User: My target is a DUF2147 domain-containing protein from Alphaproteobacteria. Where does my 92-residue minibinder sit on it?

Target: MLTMLFAMAAAAQSADSVVGTWHSPVKNGIIDIQKCGSSLCGTLQSGDDIKANPAAKDVNNKDEAQRGRQLKGIQMLSGFSWDGSAWSGGKVYNPSDGGTYSGKITPVDANSLKLRGCIIWPACKTDTWTRVR

Starting binder: QEEELEELREEFIEASYERAYRERGGGREELPPRGERKFTEKDRERRSNVPGQFFPDEIDEFFEQIKSMDPERKREVMRKVREFIRDLRRDR

Predicted complex (target, then binder):
């Protein structure tokens, strides 16, 4: 146990390290991640569009009934399960195109995570988010 | 079909440029000639969180993987790509 302390601290990030407030480099999005049941819930709190217009609406949503909702506070992340090394099997909503993508969130260290989203595997993109708080 | 796949790859690249140009504030009627179209470093910084913006090198890599798929899987992936391209272009 004692000889493993250094190795575990250097090599492992807990599943809960993704909880917090995160900055995306794209459009300076600010996303709040919390646990919700056995999954994660992520809400969009700020970004370039919201700063420019706090009343900005979710106008690109494919569901016309939802286009009137404000961008601030929408759920972007849902449905994730911890698989031992990453939160996988989730969904990521992108208000820029109204699309929902297959998501995976991988903790990297205390202040960074990777978010992968896919149209359909292997058409995927990965972004690095940095912790705000 | 190889020809169909190549046409789809080109369409994806074109739609991706149009998306990037719109994000810069450009209008559709102001698009430069195709020979002058370039992605900028700021385009990469402005991309959406997950995935709404692909760049030519990423698209090329993706399409190389599609070439090796069995025919049923290839058709499914191509159909999803067409849907994605359509969505990229919807609000111009």
């Amino acid at each position: 146990m004692l000889t493993m302390l250094f190795a575990m601290a250097a090599a492992a990030q807990s599943a809960d390290s993704v909880v917090g407030t995160w900055h995306s480099p794209v459009k300076n999005g600010i996303i709040d991640i919390q646990k919700c049941g056995s999954s994660l819930c992520g809400t969009l709190q700020s970004g370039d569009d919201i700063k420019a217009n706090p009343a900005a609406k979710d106008v690109n949503n494919k569901d016309e009934a939802q286009r009137g909702r404000q961008l601030k506070g929408i759920q972007m992340l849902s449905g994730f399960s911890w698989d031992g090394s990453a939160w996988s099997g989730g969904k990521v909503y992108n208000p820029s195109d109204g699309g929902t993508y297959s998501g995976k969130i991988t903790p990297v260290d205390a202040n960074s995570l990777k978010l992968r989203g896919c149209i359909i595997w292997p058409a995927c993109k990965t972004d690095t988010w940095t912790r705000v708080r | 079909q190889e020809e169909e796949l190549e046409e789809l790859r080109e369409e994806f690249i074109e739609a991706s440029y149009e998306r990037a140009y719109r994000e810069r504030g450009g209008g559709r009627e102001e698009l430069p000639p195709r020979g002058e179209r370039k992605f900028t470093e700021k385009d990469r910084e402005r991309r959406s969180n997950v995935p709404g913006q692909f760049f030519p090198d990423e698209i090329d890599e993706f399409f190389e993987q599609i070439k090796s798929m069995d025919p049923e899987r290839k058709r499914e992936v191509m159909r999803k790509v067409r849907e994605f391209i359509r969505d990229l272009r919807r609000d111009r």

Expert: The site centres on the target's I119 to K125, a mostly hydrophobic stretch of strands and a loop, with Y101 and D127 nearby. The structures are computed, so every binding effect here is a prediction, not a measurement.

User: Each step edits the working design, the best binder so far. V81, in helix 4, has no stable target contact. Is V81L favourable or unfavourable for binding?

Expert: Favourable, as predicted, and it is carried forward. L81 rests against the target's I119, probably because leucine reaches further than valine. Elsewhere, binder R19 gains a salt bridge to target D97, while binder E76 eases off target I120.

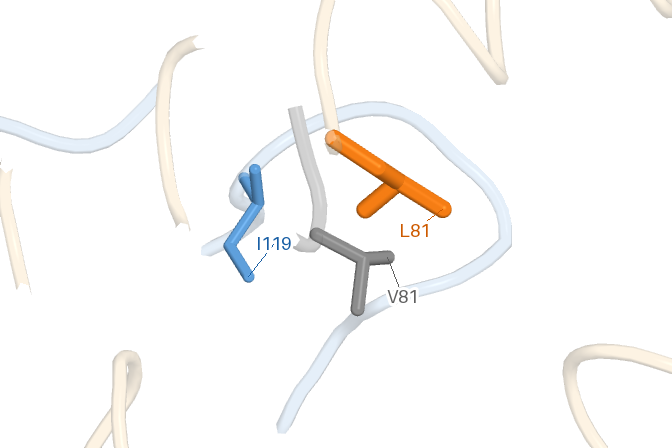
V81L beside target I119, with the old side chain gray, the new one orange and the target blue. Dashes in these pictures mark polar contacts in a single prediction; the discussion ignores those that don't recur across predictions.

User: R73, in helix 4, grazes the target's I120 and W121. If R73E were made, would binding suffer?

Expert: Yes, predicted binding suffers, so R73 stays. E73 makes no lasting contact, and binder P51 leaves target G117, though binder N49 meets target P25. Glutamate may be too short to reach W121.

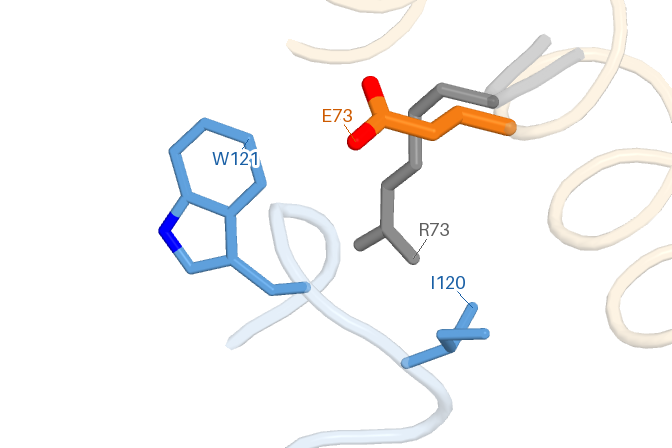
R73E with target I120 and W121.

User: Loop residue F54 lies against target I119, A123, C124 and K125, and F84, in helix 4, against Y101 and I119. How does F54W+F84Y look?

Expert: Unremarkable, with modelled binding unchanged, and the pair is not kept. Both new rings retain the same partners, suggesting these sites tolerate other aromatics.

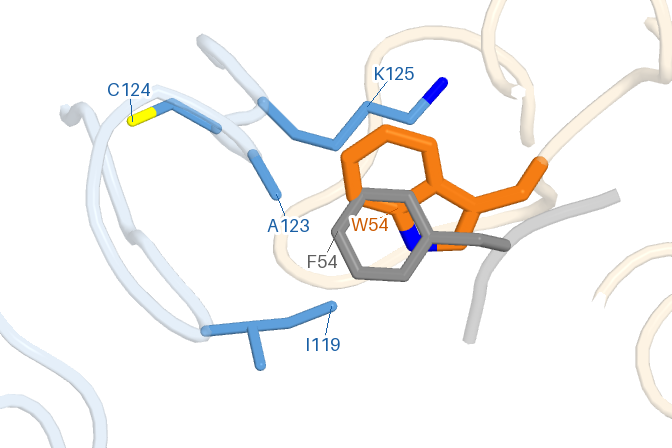
F54W with target I119, A123, C124 and K125.

User: E23, in helix 1, has no regular target partner. Is E23I favourable or unfavourable?

Expert: Neither; it looks neutral in the prediction, so E23 stays. I23 brushes target S96 and binder F12 settles against target I119, apparently adding little.

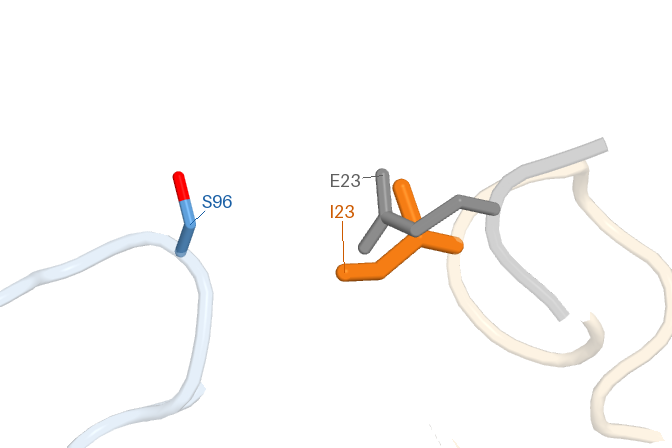
E23I with target S96.

User: F54 covers target I119 and A123 to K125, while K80, in helix 4, leans on target I120. Would binding suffer with F54L+K80R?

Expert: Yes, it is predicted to suffer greatly, and both edits are dropped. R80 still meets I120, but L54 loses A123 and C124 and only skims I119 and K125. Losing the broad ring is the likelier cause, though neither edit is tested alone.

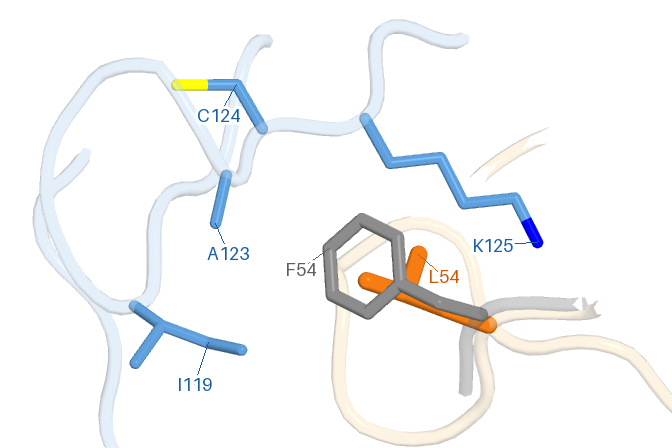
F54L with target I119, A123, C124 and K125.

User: E76, in helix 4, lightly touches target I120. How does E76F look?

Expert: Poor; predicted binding deteriorates sharply, so E76 stays. The variant cannot be placed reliably on the target, leaving no contacts to explain why.

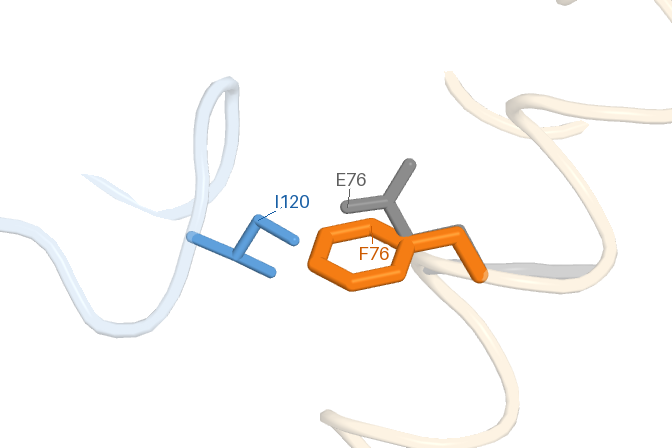
E76F laid onto the working design's pose, with target I120.

User: E58, in helix 3, forms a salt bridge with target K125. Is E58Q favourable or unfavourable?

Expert: Strongly unfavourable in the prediction, so E58 is retained. No dependable bound arrangement emerges. Glutamine is similar in size but neutral, which suggests the charge facing K125 matters.

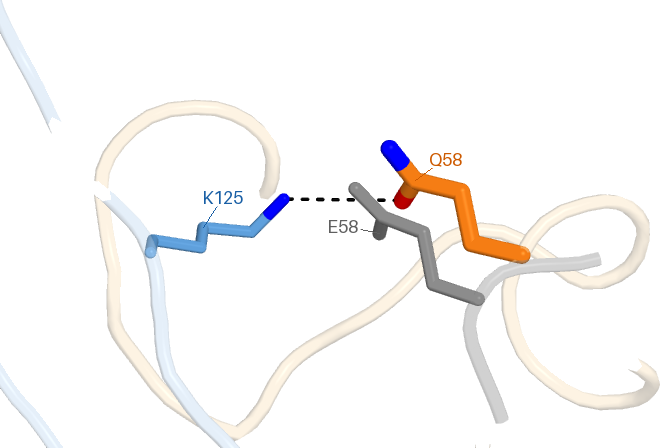
E58Q with target K125.

User: Loop residue P51 touches target Y101 and G117, with a backbone hydrogen bond to Y101. Would P51W hurt binding?

Expert: No, it is expected to hold steady, and P51 stays. W51 adds contact with target L115 and K125 but lacks the hydrogen bond, so gain and loss may cancel.

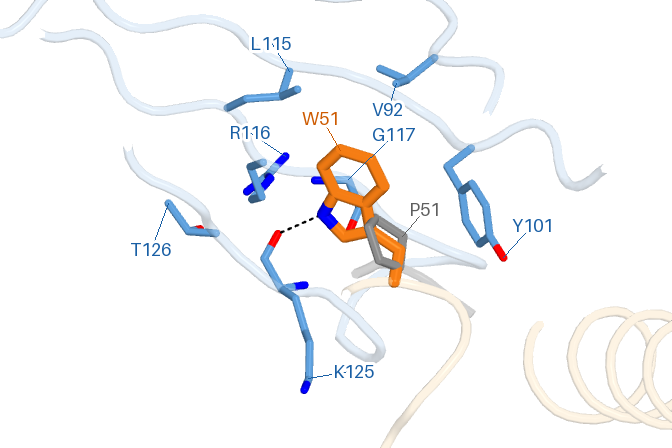
P51W among target residues including Y101, L115, G117 and K125.

User: F12, in helix 1, just reaches target I119. How does F12L look?

Expert: Unremarkable, with computed binding about the same, so F12 remains. L12 loses that touch, which probably contributes little.

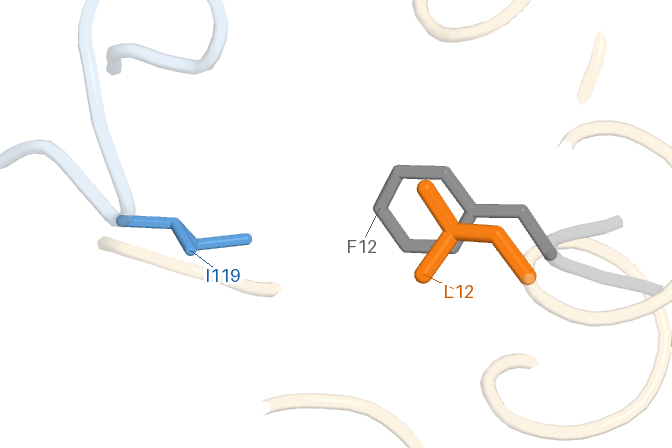
F12L with target I119.

User: Loop residue F55 grazes target K125. Is F55E favourable or unfavourable?

Expert: Highly unfavourable for predicted binding, so F55 stays. The variant has no trustworthy placement, and such a faint original contact does not explain the drop. The ring might support the binder's own loop.

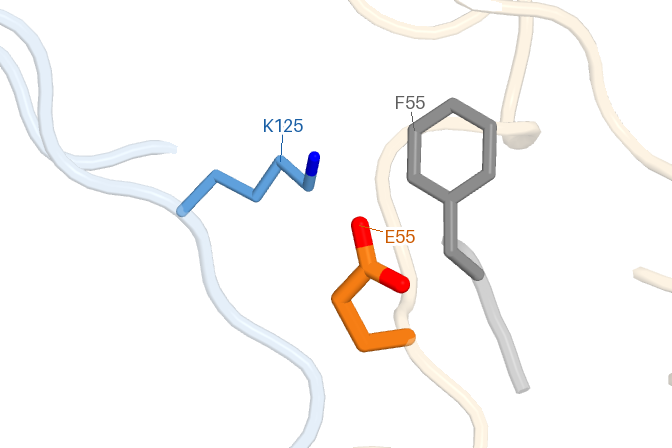
F55E laid onto the working design's pose, with target K125.

User: Back at E23, which lacks a stable target contact, would binding suffer with E23H?

Expert: Yes, modelled binding weakens, and E23 stays. H23 finds no partner either, so the contacts do not show why histidine fares worse than isoleucine.

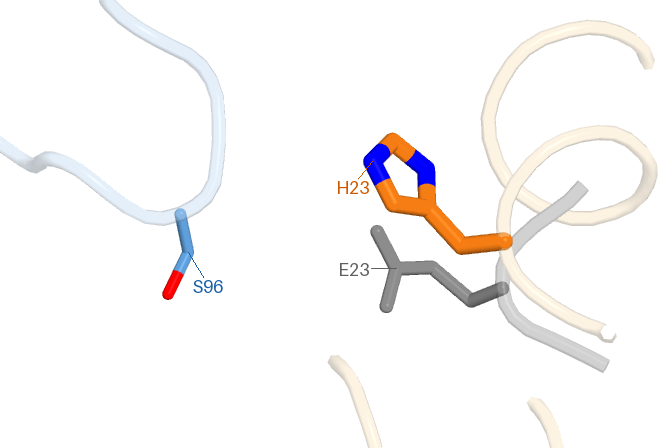
E23H with target S96.

User: F62, in helix 3, sits against target P122 and A123. How does F62I look?

Expert: Promising: predicted binding improves, and the edit joins the working design. I62 has the same partners, so the reason is uncertain; a compact, branched side chain may fit this turn better.

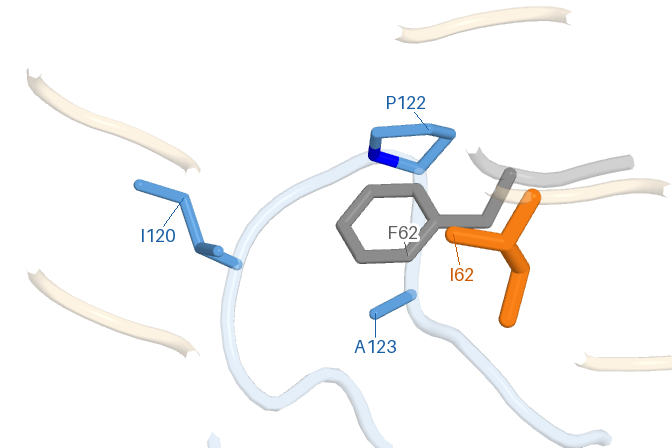
F62I with target I120, P122 and A123.

User: R19, in helix 1, now skims target S96 and D97, and loop residue R90 skims target K62. Is R19V+R90K favourable or unfavourable?

Expert: Unfavourable by prediction, so both arginines stay. Neither replacement holds a contact, and binder V50 slips off target L115, T126 and D127. Losing positive charge near D97 may matter, but the edits' effects cannot be separated.

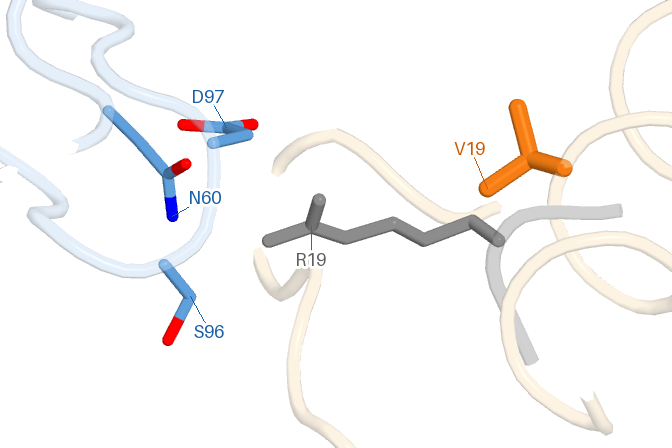
R19V with target N60, S96 and D97.

User: E76 now rests on target I120. If E76K were made, would binding suffer?

Expert: No, predicted binding holds steady, and the edit is not adopted. K76 also rests on I120. The position seems to accept a flexible side chain of either charge, unlike phenylalanine's rigid ring.

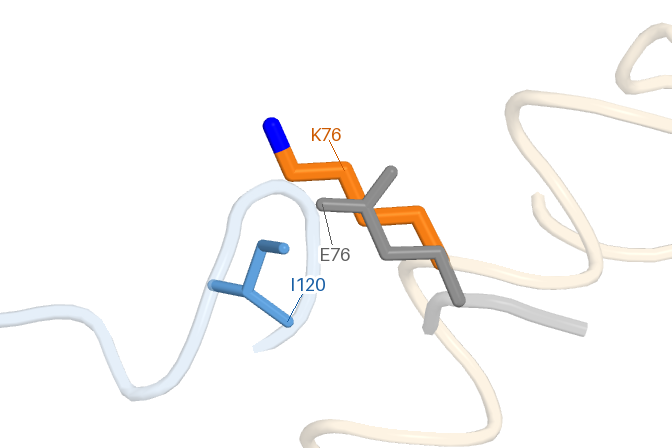
E76K with target I120.

User: R47, in helix 2, brushes target P25, V26 and D127, and loop residue N49 lies against target K125. How does R47F+N49F look?

Expert: Promising: computed binding improves, and both are carried forward. F49 lies against P25 and D127, while F47 and binder S48 form backbone hydrogen bonds to K125. Binder V50 trades target L115, T126 and D127 for V26. The loop may be seated better, though neither edit can take the credit alone.

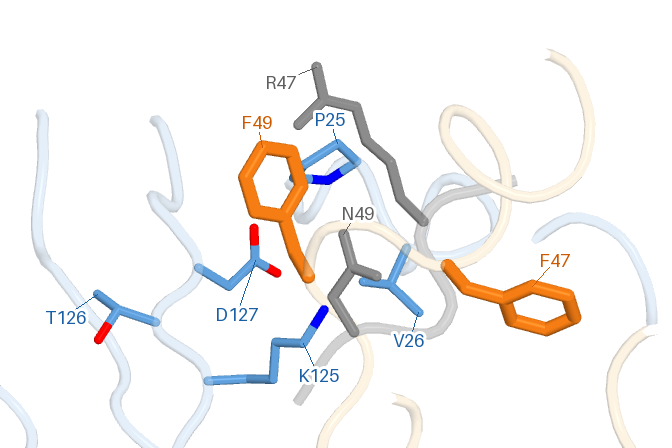
R47F+N49F with target P25, V26, K125, T126 and D127.

User: Loop residue S48 has that backbone hydrogen bond to target K125. Is S48K favourable or unfavourable?

Expert: Neither; it is predicted to be neutral, so S48 stays. K48 keeps the bond, plausibly because it does not depend on the side chain, although binder F47 loses its own.

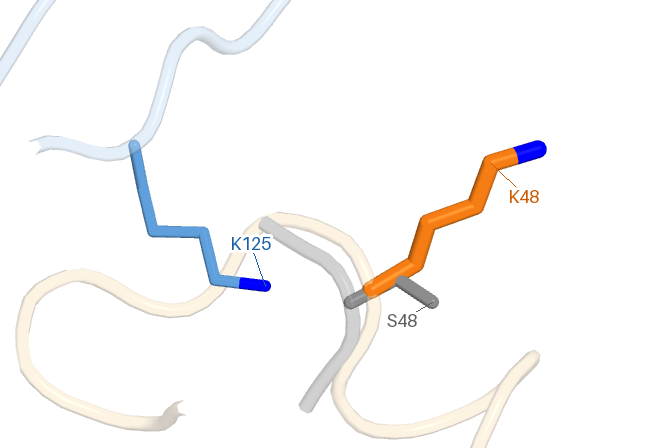
S48K with target K125.

User: Which design is best overall?

Expert: The one carrying R47F+N49F+F62I+V81L, predicted to bind far better than the start, with a confidently modelled interface.

Its sequence: QEEELEELREEFIEASYERAYRERGGGREELPPRGERKFTEKDRERFSFVPGQFFPDEIDEIFEQIKSMDPERKREVMRKLREFIRDLRRDR

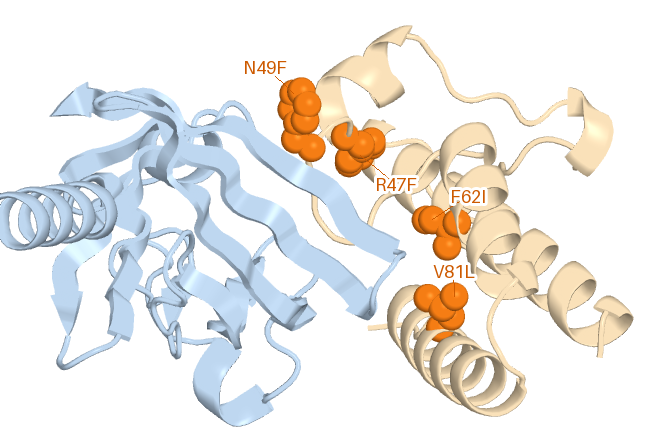
The final complex, with the target pale blue, the binder pale orange and the side chains changed by R47F+N49F+F62I+V81L as orange spheres.

User: What does this target want from a binder?

Expert: The predictions favour hydrophobic cover over the target's I119 to C124. On the binder, that means aromatics at 54 and 84 and leucine at 81 around target I119, and isoleucine at 62 against target P122 and A123. They also favour a negative charge at binder 58 and backbone hydrogen bonds from the loop, both engaging target K125, with phenylalanines together at binder 47 and 49.

They argue against neutralising binder E58, or placing glutamate at 55 or 73, phenylalanine at 76 or histidine at 23. The pairs F54L+K80R and R19V+R90K are also best avoided. Binder positions 12, 48 and 51 tolerate the replacements tried, without predicted gain.